Scientist: What surface does this antibody Fv cover on its target, the PNT domain of human GA-binding protein alpha chain?

Target sequence: AALEGYRKEQERLGIPYDPIQWSTDQVLHWVVWVMKEFSMTDIDLTTLNISGRELCSLNQEDFFQRVPRGEILWSHLELLRKYV

Starting Fv: VH: QITLKESGPTLVKPTQTLTLTCTFSGFSLSDDVGAVSWIRQPPGKALEWLASIFLTDYIVYNPSLKSRLTVTKDTSKNQVVLTMTNMDPVDTATYYCARMHGLKLEYWGQGTLVTVSS VL: DIQMTQSPSSLSTSVGDRVTITCRASQDISNSLAWYQQKPGKAPKLLIYDASTLQSGVASRFSGSGSGTDFTFTISSLQPEDVATYFCQQSGSFPLTFGQGTKLEIK

Modelled complex:
């Protein structure tokens, strides 16, 4: 369900399936989409103003230091990466 | 290619509500990632970021002004609207809308001077 | 809120000179800094983002450097058309904030 929803956005907007290929704008779109989809209100977008390559280089520990309340984002990212 | 233009009143009285419209072309807030931002510049002073609205209808407001600001969009008209309540002479400024990517402001409108005076 | 302190506030120099303008952030913003040029009566124009990346179509005489809290903008050889006010903008934390600007003039 969560994977299917973002895949539709990716196809509509031409966003690569593999997050490592995302531009910074595509990373931010993904963050904002997840925030809206899961009713999150306390993620600071400036913490993820990075490229898909940089995003995908973060291990779990680094990601949560950057985004303390980012559990849903992390889980969704891992799902997207698993089914590339 | 990408253009933005601000329109609305140039003179408002204190306590009135300001409504400004940003009309843009060359991109769409339904089909293109990114955001449209509102920024103002009081005469002779630094720029101040007011708000940004993203394709997903996510909006970020400057917290110092949040209680006075509302941003909406009409994607069919390629418009973003800023509403600012309870205007005061200190709000006199040139108001800009801009296309934002990666939290940087790539394309700006020409700006519109709004004077708040009795 | 992150304050951006820009110096100098104004600068008068000669064509061909090297120009250096600095911005200091009140907190670490990594490389999340942009530089803009604003000519009188005009909207700002983005020159540099991510501290050092030149925006497409911008002349190579413009450059930026720095990370953390201290950032530098350089014009390697000043041209007459570079007369303008220059601003930095941080994106390390909301609200997005700008330096107060440096007015650059030619002697």
């Amino acid at each position: 369900a969560a994977l299917e929803g973002y895949r539709k956005e990716q196809e509509r907007l031409g966003i690569p399936y593999d997050p490592i290929q995302w531009s910074t704008d595509q990373v931010l779109h993904w963050v904002v989409w997840v925030m809206k989809e899961f009713s999150m209100t306390d993620i600071d977008l400036t913490t993820l103003n990075i490229s898909g390559r940089e995003l995908c280089s973060l291990n779990q520990e680094d990601f949560f230091q950057r985004v303390p309340r980012g559990e849903i984002l992390w889980s969704h990212l891992e799902l997207l990466r698993k089914y590339v | 290619q990408i253009t933005l233009k601000e329109s609305g009143p140039t003179l408002v009285k204190p306590t009135q509500t300001l409504t400004l419209t940003c009309t843009f072309s060359g991109f769409s807030l339904s089909d293109d990632v990114g955001a449209v931002s509102w920024i103002r510049q009081p005469p002779g002073k630094a720029l101040e970021w007011l708000a940004s609205i993203f394709l997903t209808d996510y909006i970020v407001y400057n917290p110092s002004l949040k209680s006075r600001l509302t941003v909406t969009k009409d994607t069919s008209k390629n418009q973003v609207v800023l509403t600012m309540t309870n205007m005061d002479p200190v709000d006199t400024a040139t108001y800009y809308c801009a296309r934002m990517h990666g939290l940087k402001l790539e394309y700006w409108g020409q700006g519109t001077l709004v004077t708040v005076s009795s | 809120d992150i304050q951006m302190t820009q110096s100098p506030s104004s600068l008068s120099t000669s064509v061909g000179d090297r120009v250096t303008i600095t911005c200091r952030a009140s907190q670490d913003i990594s490389n999340s800094l942009a530089w803009y040029q604003q000519k009188p009566g005009k909207a700002p124009k983005l020159l540099i983002y991510d501290a050092s990346t030149l925006q497409s179509g911008v002349a190579s005489r413009f450059s930026g450097s720095g990370s953390g809290t201290d950032f530098t903008f350089t014009i390697s050889s000043l041209q007459p058309e570079d007369v303008a006010t220059y601003f930095c903008q941080q994106s390390g934390s909301f609200p997005l904030t700008f330096g107060q600007g440096t007015k650059l003039e030619i002697k």

Colleague: It covers a largely helical face, with nonpolar L28, V32, M35 and L45 alongside polar R12, D25, T46 and N49. All structures and outcomes here are computed, not measured. Numbering is sequential along each chain. Binder residues are marked heavy or light, and the rest are the target's.

Scientist: Heavy H101, in CDR-H3, rests against D25. Is predicted binding up, down or flat after H101R?

Colleague: Slightly down, so the start stays. Arginine forms a salt bridge with D25, but heavy V33 loses that residue, which may offset the gain.

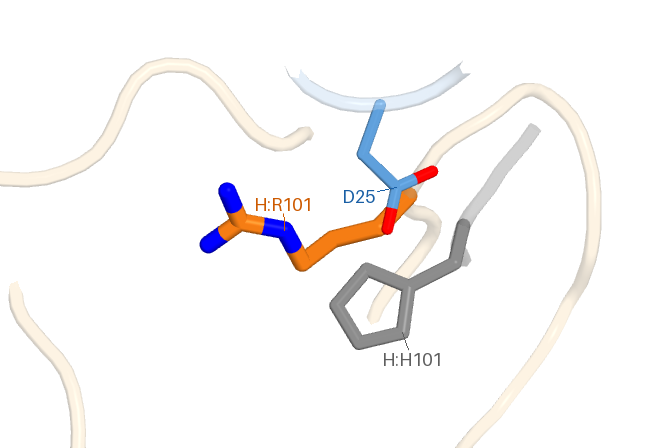
Heavy H101R beside D25, with the old side chain gray, the new one orange and target residues blue. In every panel, a dashed line is a polar contact in that particular model; the text goes by what most predictions agree on, which may be fewer bonds.

Scientist: Heavy S30 makes a backbone hydrogen bond to R12, and heavy F54 covers V32 and L45. Can heavy S30E/F54W out-bind the start?

Colleague: Yes, slightly, in the prediction, and both carry forward. The pose shifts, glutamate grazes K36, and tryptophan keeps V32 and L45. Its larger ring may suit that nonpolar patch, though neither substitution is isolated.

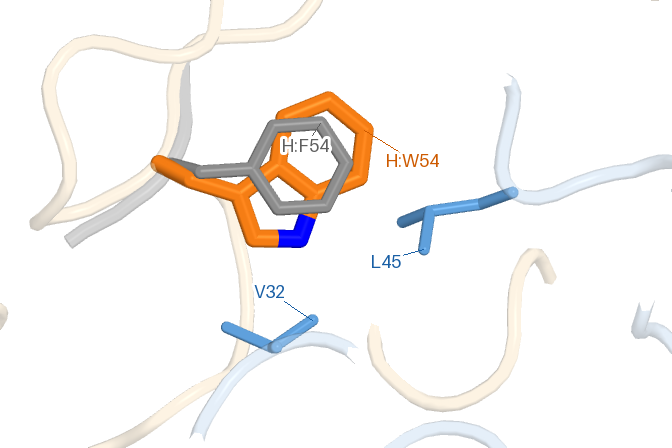
Heavy F54W with V32 and L45, the old binder laid onto the new pose.

Scientist: Light D50, in CDR-L2, hardly reaches T24. Verdict on D50L?

Colleague: Predicted neutral, and not kept. Leucine settles against T24 while light S91 loses its backbone hydrogen bond to N49, perhaps an even trade.

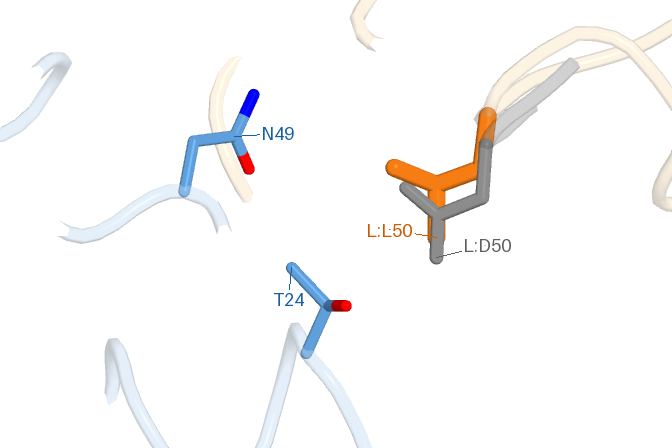
Light D50L with T24 and N49.

Scientist: Heavy D31 now grazes R12, and light S91 hydrogen-bonds to N49. Up, down or flat after heavy D31Q/light S91Y?

Colleague: Flat, as modelled, so neither stays. Glutamine skims R12 and L13, and tyrosine loses the N49 bonding. In the shifted pose, a salt bridge from heavy E30 to R12 may compensate.

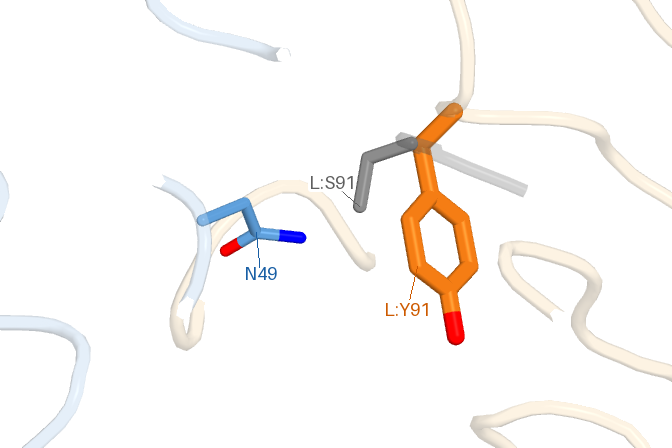
Light S91Y with N49.

Scientist: Heavy Y58, in CDR-H2, lies against M35, T41, I43 and L45, hydrogen-bonding to the I43 and L45 backbone. Light D50 skims T24. Can heavy Y58N/light D50S out-bind the best design so far?

Colleague: No, it is predicted to fall far short, with no reliable placement. Losing the ring over that nonpolar surface is the likelier cause, though the substitutions come together.

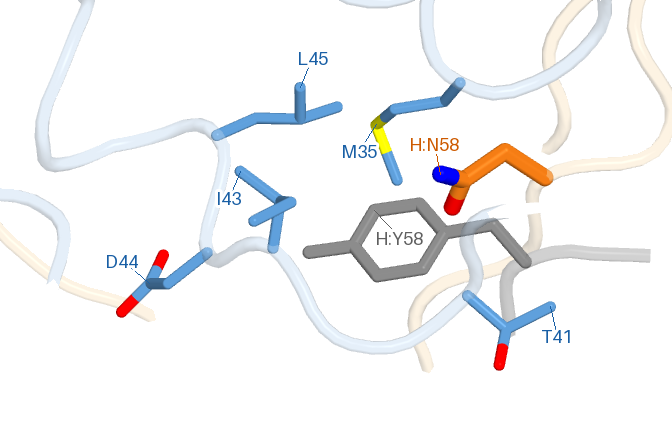
Heavy Y58N with M35, T41, I43, D44 and L45.

Scientist: Light S32 hydrogen-bonds to N49, and light F94 leans on D44 and T46. Verdict on light S32K/F94L?

Colleague: Slightly detrimental, by prediction. Lysine bonds to the N49 backbone and leucine keeps the ring's partners. Heavy Y58 loses its hydrogen bond to I43, which may contribute.

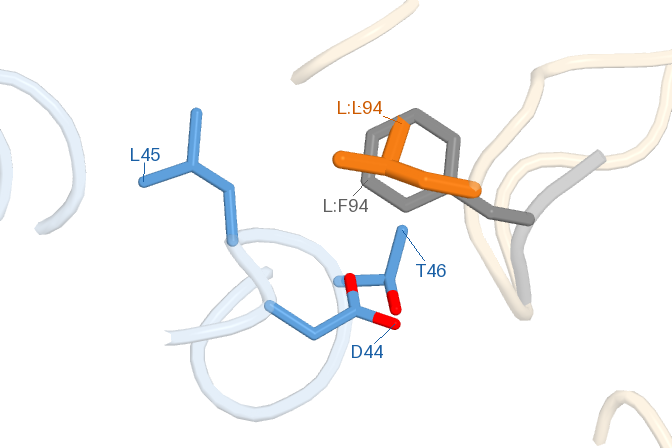
Light F94L with D44, L45 and T46.

Scientist: Heavy V33 sits against H29 and V32, and light G92 grazes T46. Up, down or flat after heavy V33P/light G92R?

Colleague: Computed binding is flat, so neither is kept. The pose shifts, proline meets D25, and arginine makes a backbone hydrogen bond to T46. Heavy W54 loses V32, so gains and losses may cancel.

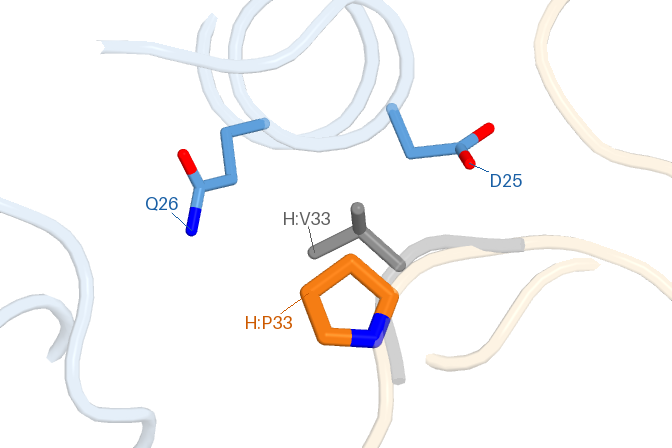
Heavy V33P with D25 and Q26, the old binder laid onto the new pose.

Scientist: Heavy K104, in CDR-H3, forms a salt bridge with D25. Can K104Y out-bind the best design so far?

Colleague: Yes, it is predicted to, and it carries forward. Tyrosine hydrogen-bonds to N49, and the pose shifts, bringing heavy V33 onto I15 and D25. That fit may be worth more than the lost charge pair.

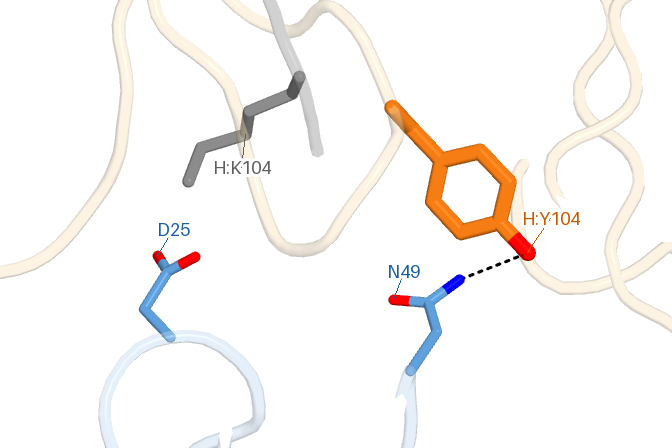
Heavy K104Y with D25 and N49.

Scientist: Heavy V33, in CDR-H1, now nestles among I15, D25, Q26 and H29. Verdict on V33S?

Colleague: Predicted detrimental. Serine retains only H29, probably because it is too small and polar to fill valine's space.

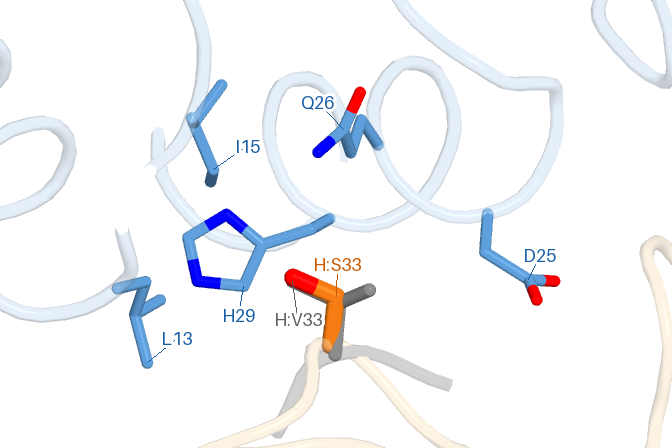
Heavy V33S with L13, I15, D25, Q26 and H29.

Scientist: Heavy E30 has a backbone hydrogen bond to R12, and heavy Y58 covers V32, M35 and L45. Up, down or flat after heavy E30W/Y58I?

Colleague: Down, as modelled. Tryptophan preserves the backbone bond, while isoleucine holds V32 and M35 but loses L45. Its shorter reach is a plausible cause, though not an isolated one.

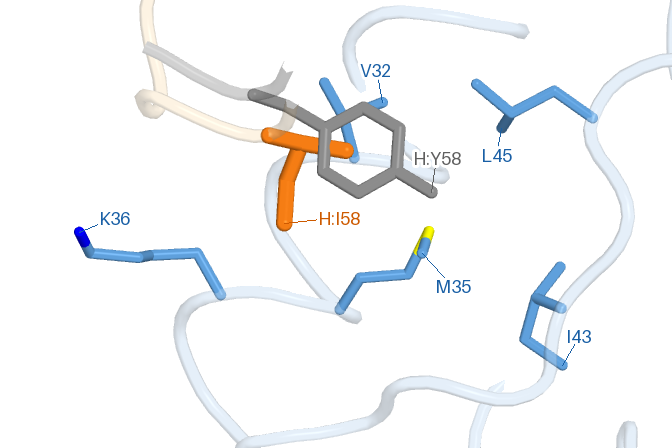
Heavy Y58I with V32, M35, K36, I43 and L45.

Scientist: Light G92, in CDR-L3, makes a backbone hydrogen bond to T46. Can G92Y out-bind the best design so far?

Colleague: No, its predicted binding falls far short. The bond survives, so the contacts don't explain the drop. Glycine may permit a loop shape that this pose prefers.

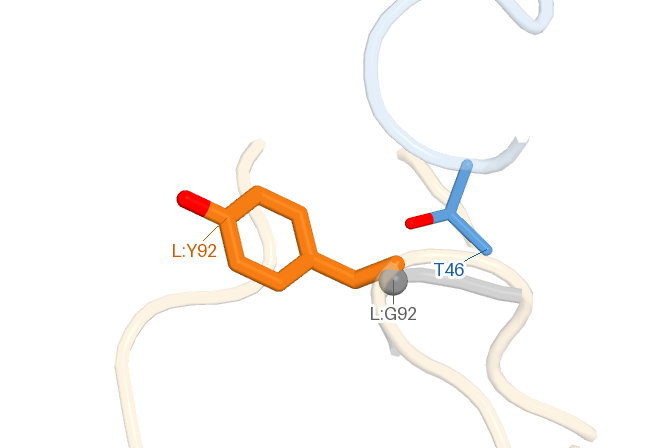
Light G92Y with T46.

Scientist: Light G92 bonds to T46, and light F94 rests on it. Verdict on light G92R/F94Y?

Colleague: Strongly detrimental, the prediction says. Both keep T46 and tyrosine adds D44, but arginine lands near the positive R66. Repulsion may contribute in this setting, although light G92R is also part of the earlier tie, in a different pose.

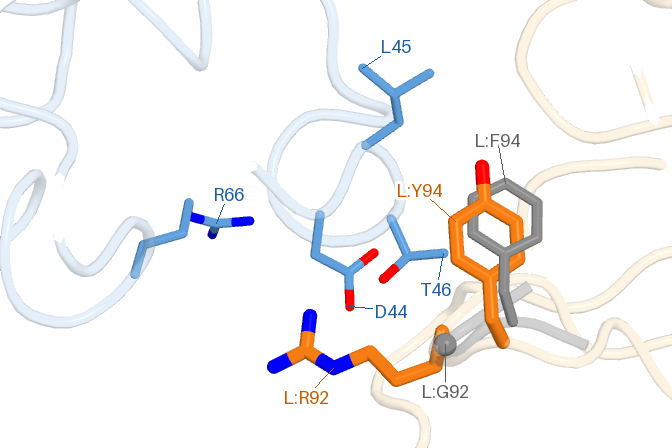
Light G92R/F94Y with D44, L45, T46 and R66.

Scientist: Heavy M100 just brushes D25, and light F94 contacts T46. Up, down or flat after heavy M100N/light F94L?

Colleague: Probably down, though the prediction leaves doubt. Both new residues keep the same partners, so the contacts offer no clear reason.

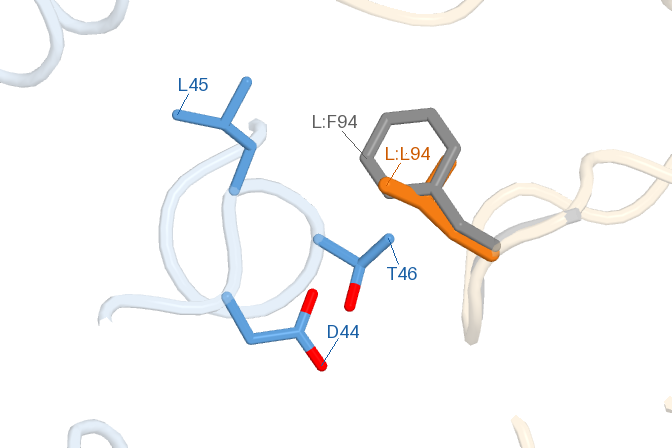
Light F94L with D44, L45 and T46.

Scientist: Heavy Y58 spans V32, M35 and L45. Can Y58L alone out-bind the best design so far?

Colleague: No, it is expected to fall far short, and the candidate has no trustworthy pose. Nonpolar character alone seems insufficient. Tyrosine's flat ring, reach or hydroxyl may be needed.

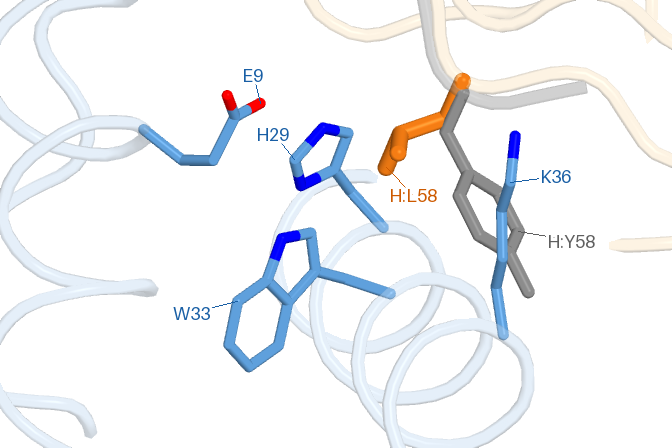
Heavy Y58L with E9, H29, W33 and K36, the old binder laid onto the new pose.

Scientist: Heavy L103 presses against L28, T46 and N49, with a backbone hydrogen bond to N49. Light F94 also meets T46. Verdict on heavy L103N/light F94I?

Colleague: Predicted to be severely detrimental, with a placement too uncertain to read. A polar amide may be a poor partner for L28, but the lost ring could matter too.

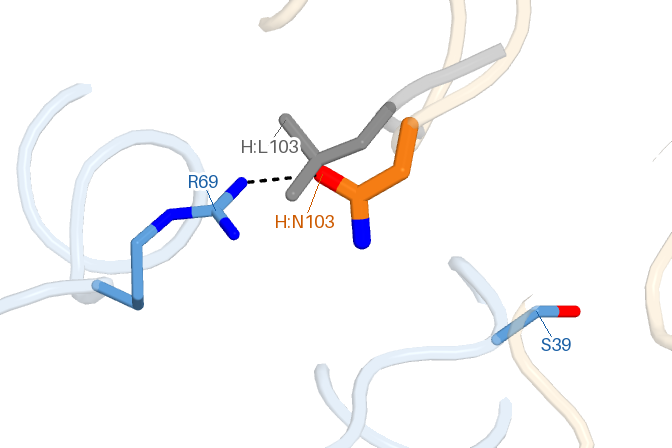
Heavy L103N with S39 and R69, the old binder laid onto the new pose.

Scientist: With heavy Y58 on V32, M35 and L45, and light F94 on T46, is binding up, down or flat after heavy Y58V/light F94L?

Colleague: Down, as computed. Leucine keeps T46, while valine touches V32 and K36 but misses M35 and L45. It may be too short to span the patch.

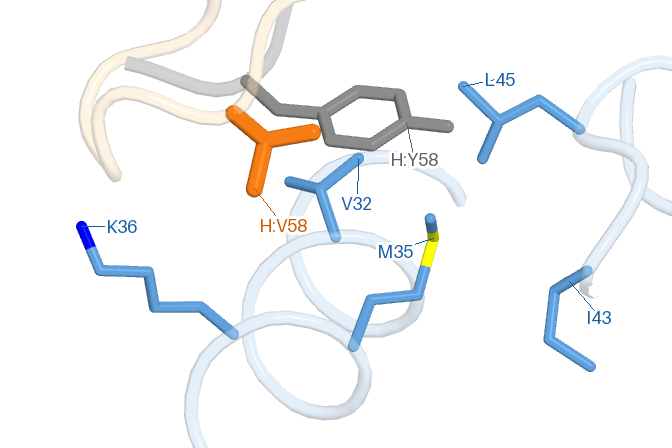
Heavy Y58V with V32, M35, K36, I43 and L45.

Scientist: Light G92 bonds to T46, which light S93 only skims. Can light G92Q/S93Y out-bind the best design so far?

Colleague: No, the prediction puts it far behind. The T46 contacts persist and don't account for that. Losing glycine's flexibility is again a possibility.

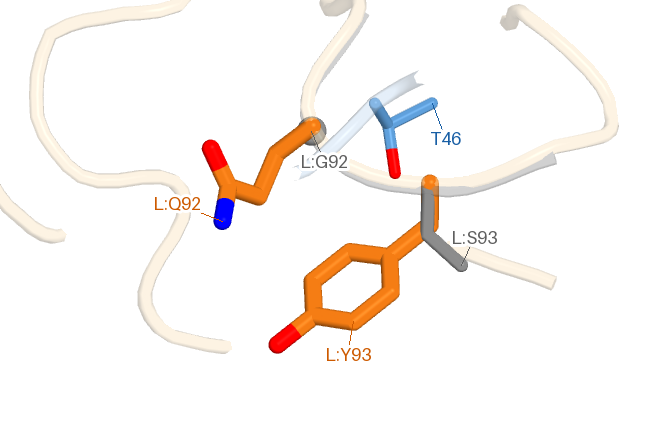
Light G92Q/S93Y with T46.

Scientist: Heavy D31 grazes R12 and L13, and heavy H101 now hardly reaches D25. Verdict on heavy D31T/H101R?

Colleague: Predicted beneficial, and both are kept. Threonine settles against L13, while arginine only brushes D25. Threonine's methyl group may suit L13 better than a carboxylate does, but neither substitution is isolated on this background.

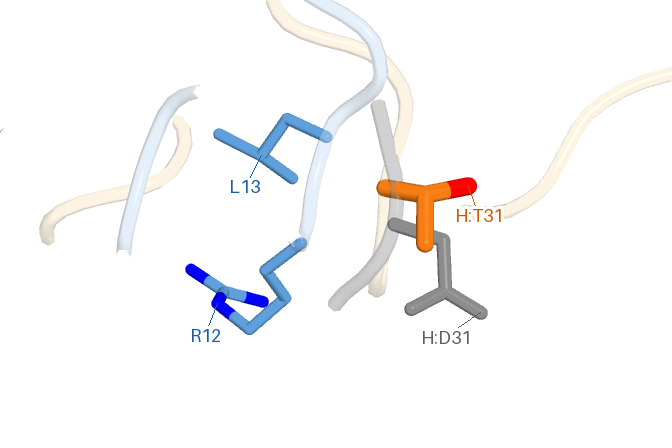
Heavy D31T with R12 and L13.

Scientist: Which design is best overall?

Colleague: That candidate, carrying heavy S30E/D31T/F54W/H101R/K104Y and an unchanged light chain. It is predicted to bind far better than the start, with a confidently modelled interface.

Final Fv: VH: QITLKESGPTLVKPTQTLTLTCTFSGFSLETDVGAVSWIRQPPGKALEWLASIWLTDYIVYNPSLKSRLTVTKDTSKNQVVLTMTNMDPVDTATYYCARMRGLYLEYWGQGTLVTVSS VL: DIQMTQSPSSLSTSVGDRVTITCRASQDISNSLAWYQQKPGKAPKLLIYDASTLQSGVASRFSGSGSGTDFTFTISSLQPEDVATYFCQQSGSFPLTFGQGTKLEIK

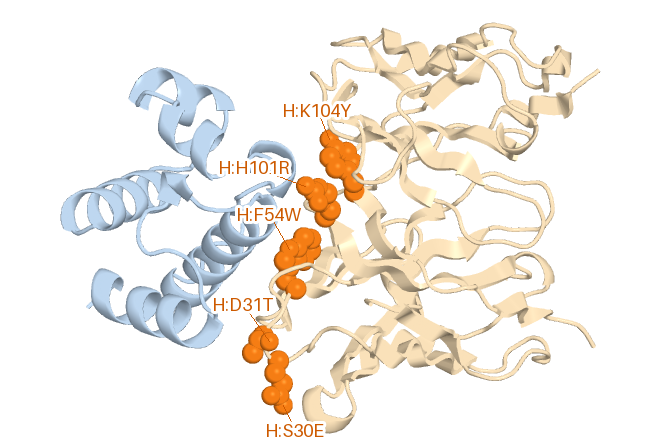
The whole final complex, with the target pale blue, the binder pale orange and side chains that differ from the start as orange spheres.

Scientist: So what does this target want from a binder?

Colleague: The predictions favor aromatic cover over V32, M35 and L45, supplied by heavy W54 and, most clearly, heavy Y58. They favor compact, branched side chains nearby, with heavy V33 against D25, Q26 and H29, and perhaps heavy T31 on L13. In CDR-H3, they favor nonpolar heavy L103 against L28 and heavy Y104 hydrogen-bonding to N49, while heavy R99 pairs with D25. Light F94 rests on T46, and backbone hydrogen bonds join heavy E30 to R12, heavy G102 to D25 and light G92 to T46.

They disfavor smaller, nonaromatic replacements for heavy Y58, serine in place of heavy V33 and, in the final pose, bulky replacements for light G92. Making heavy L103 polar or replacing light F94 also looks unfavorable, though that evidence comes only from paired substitutions.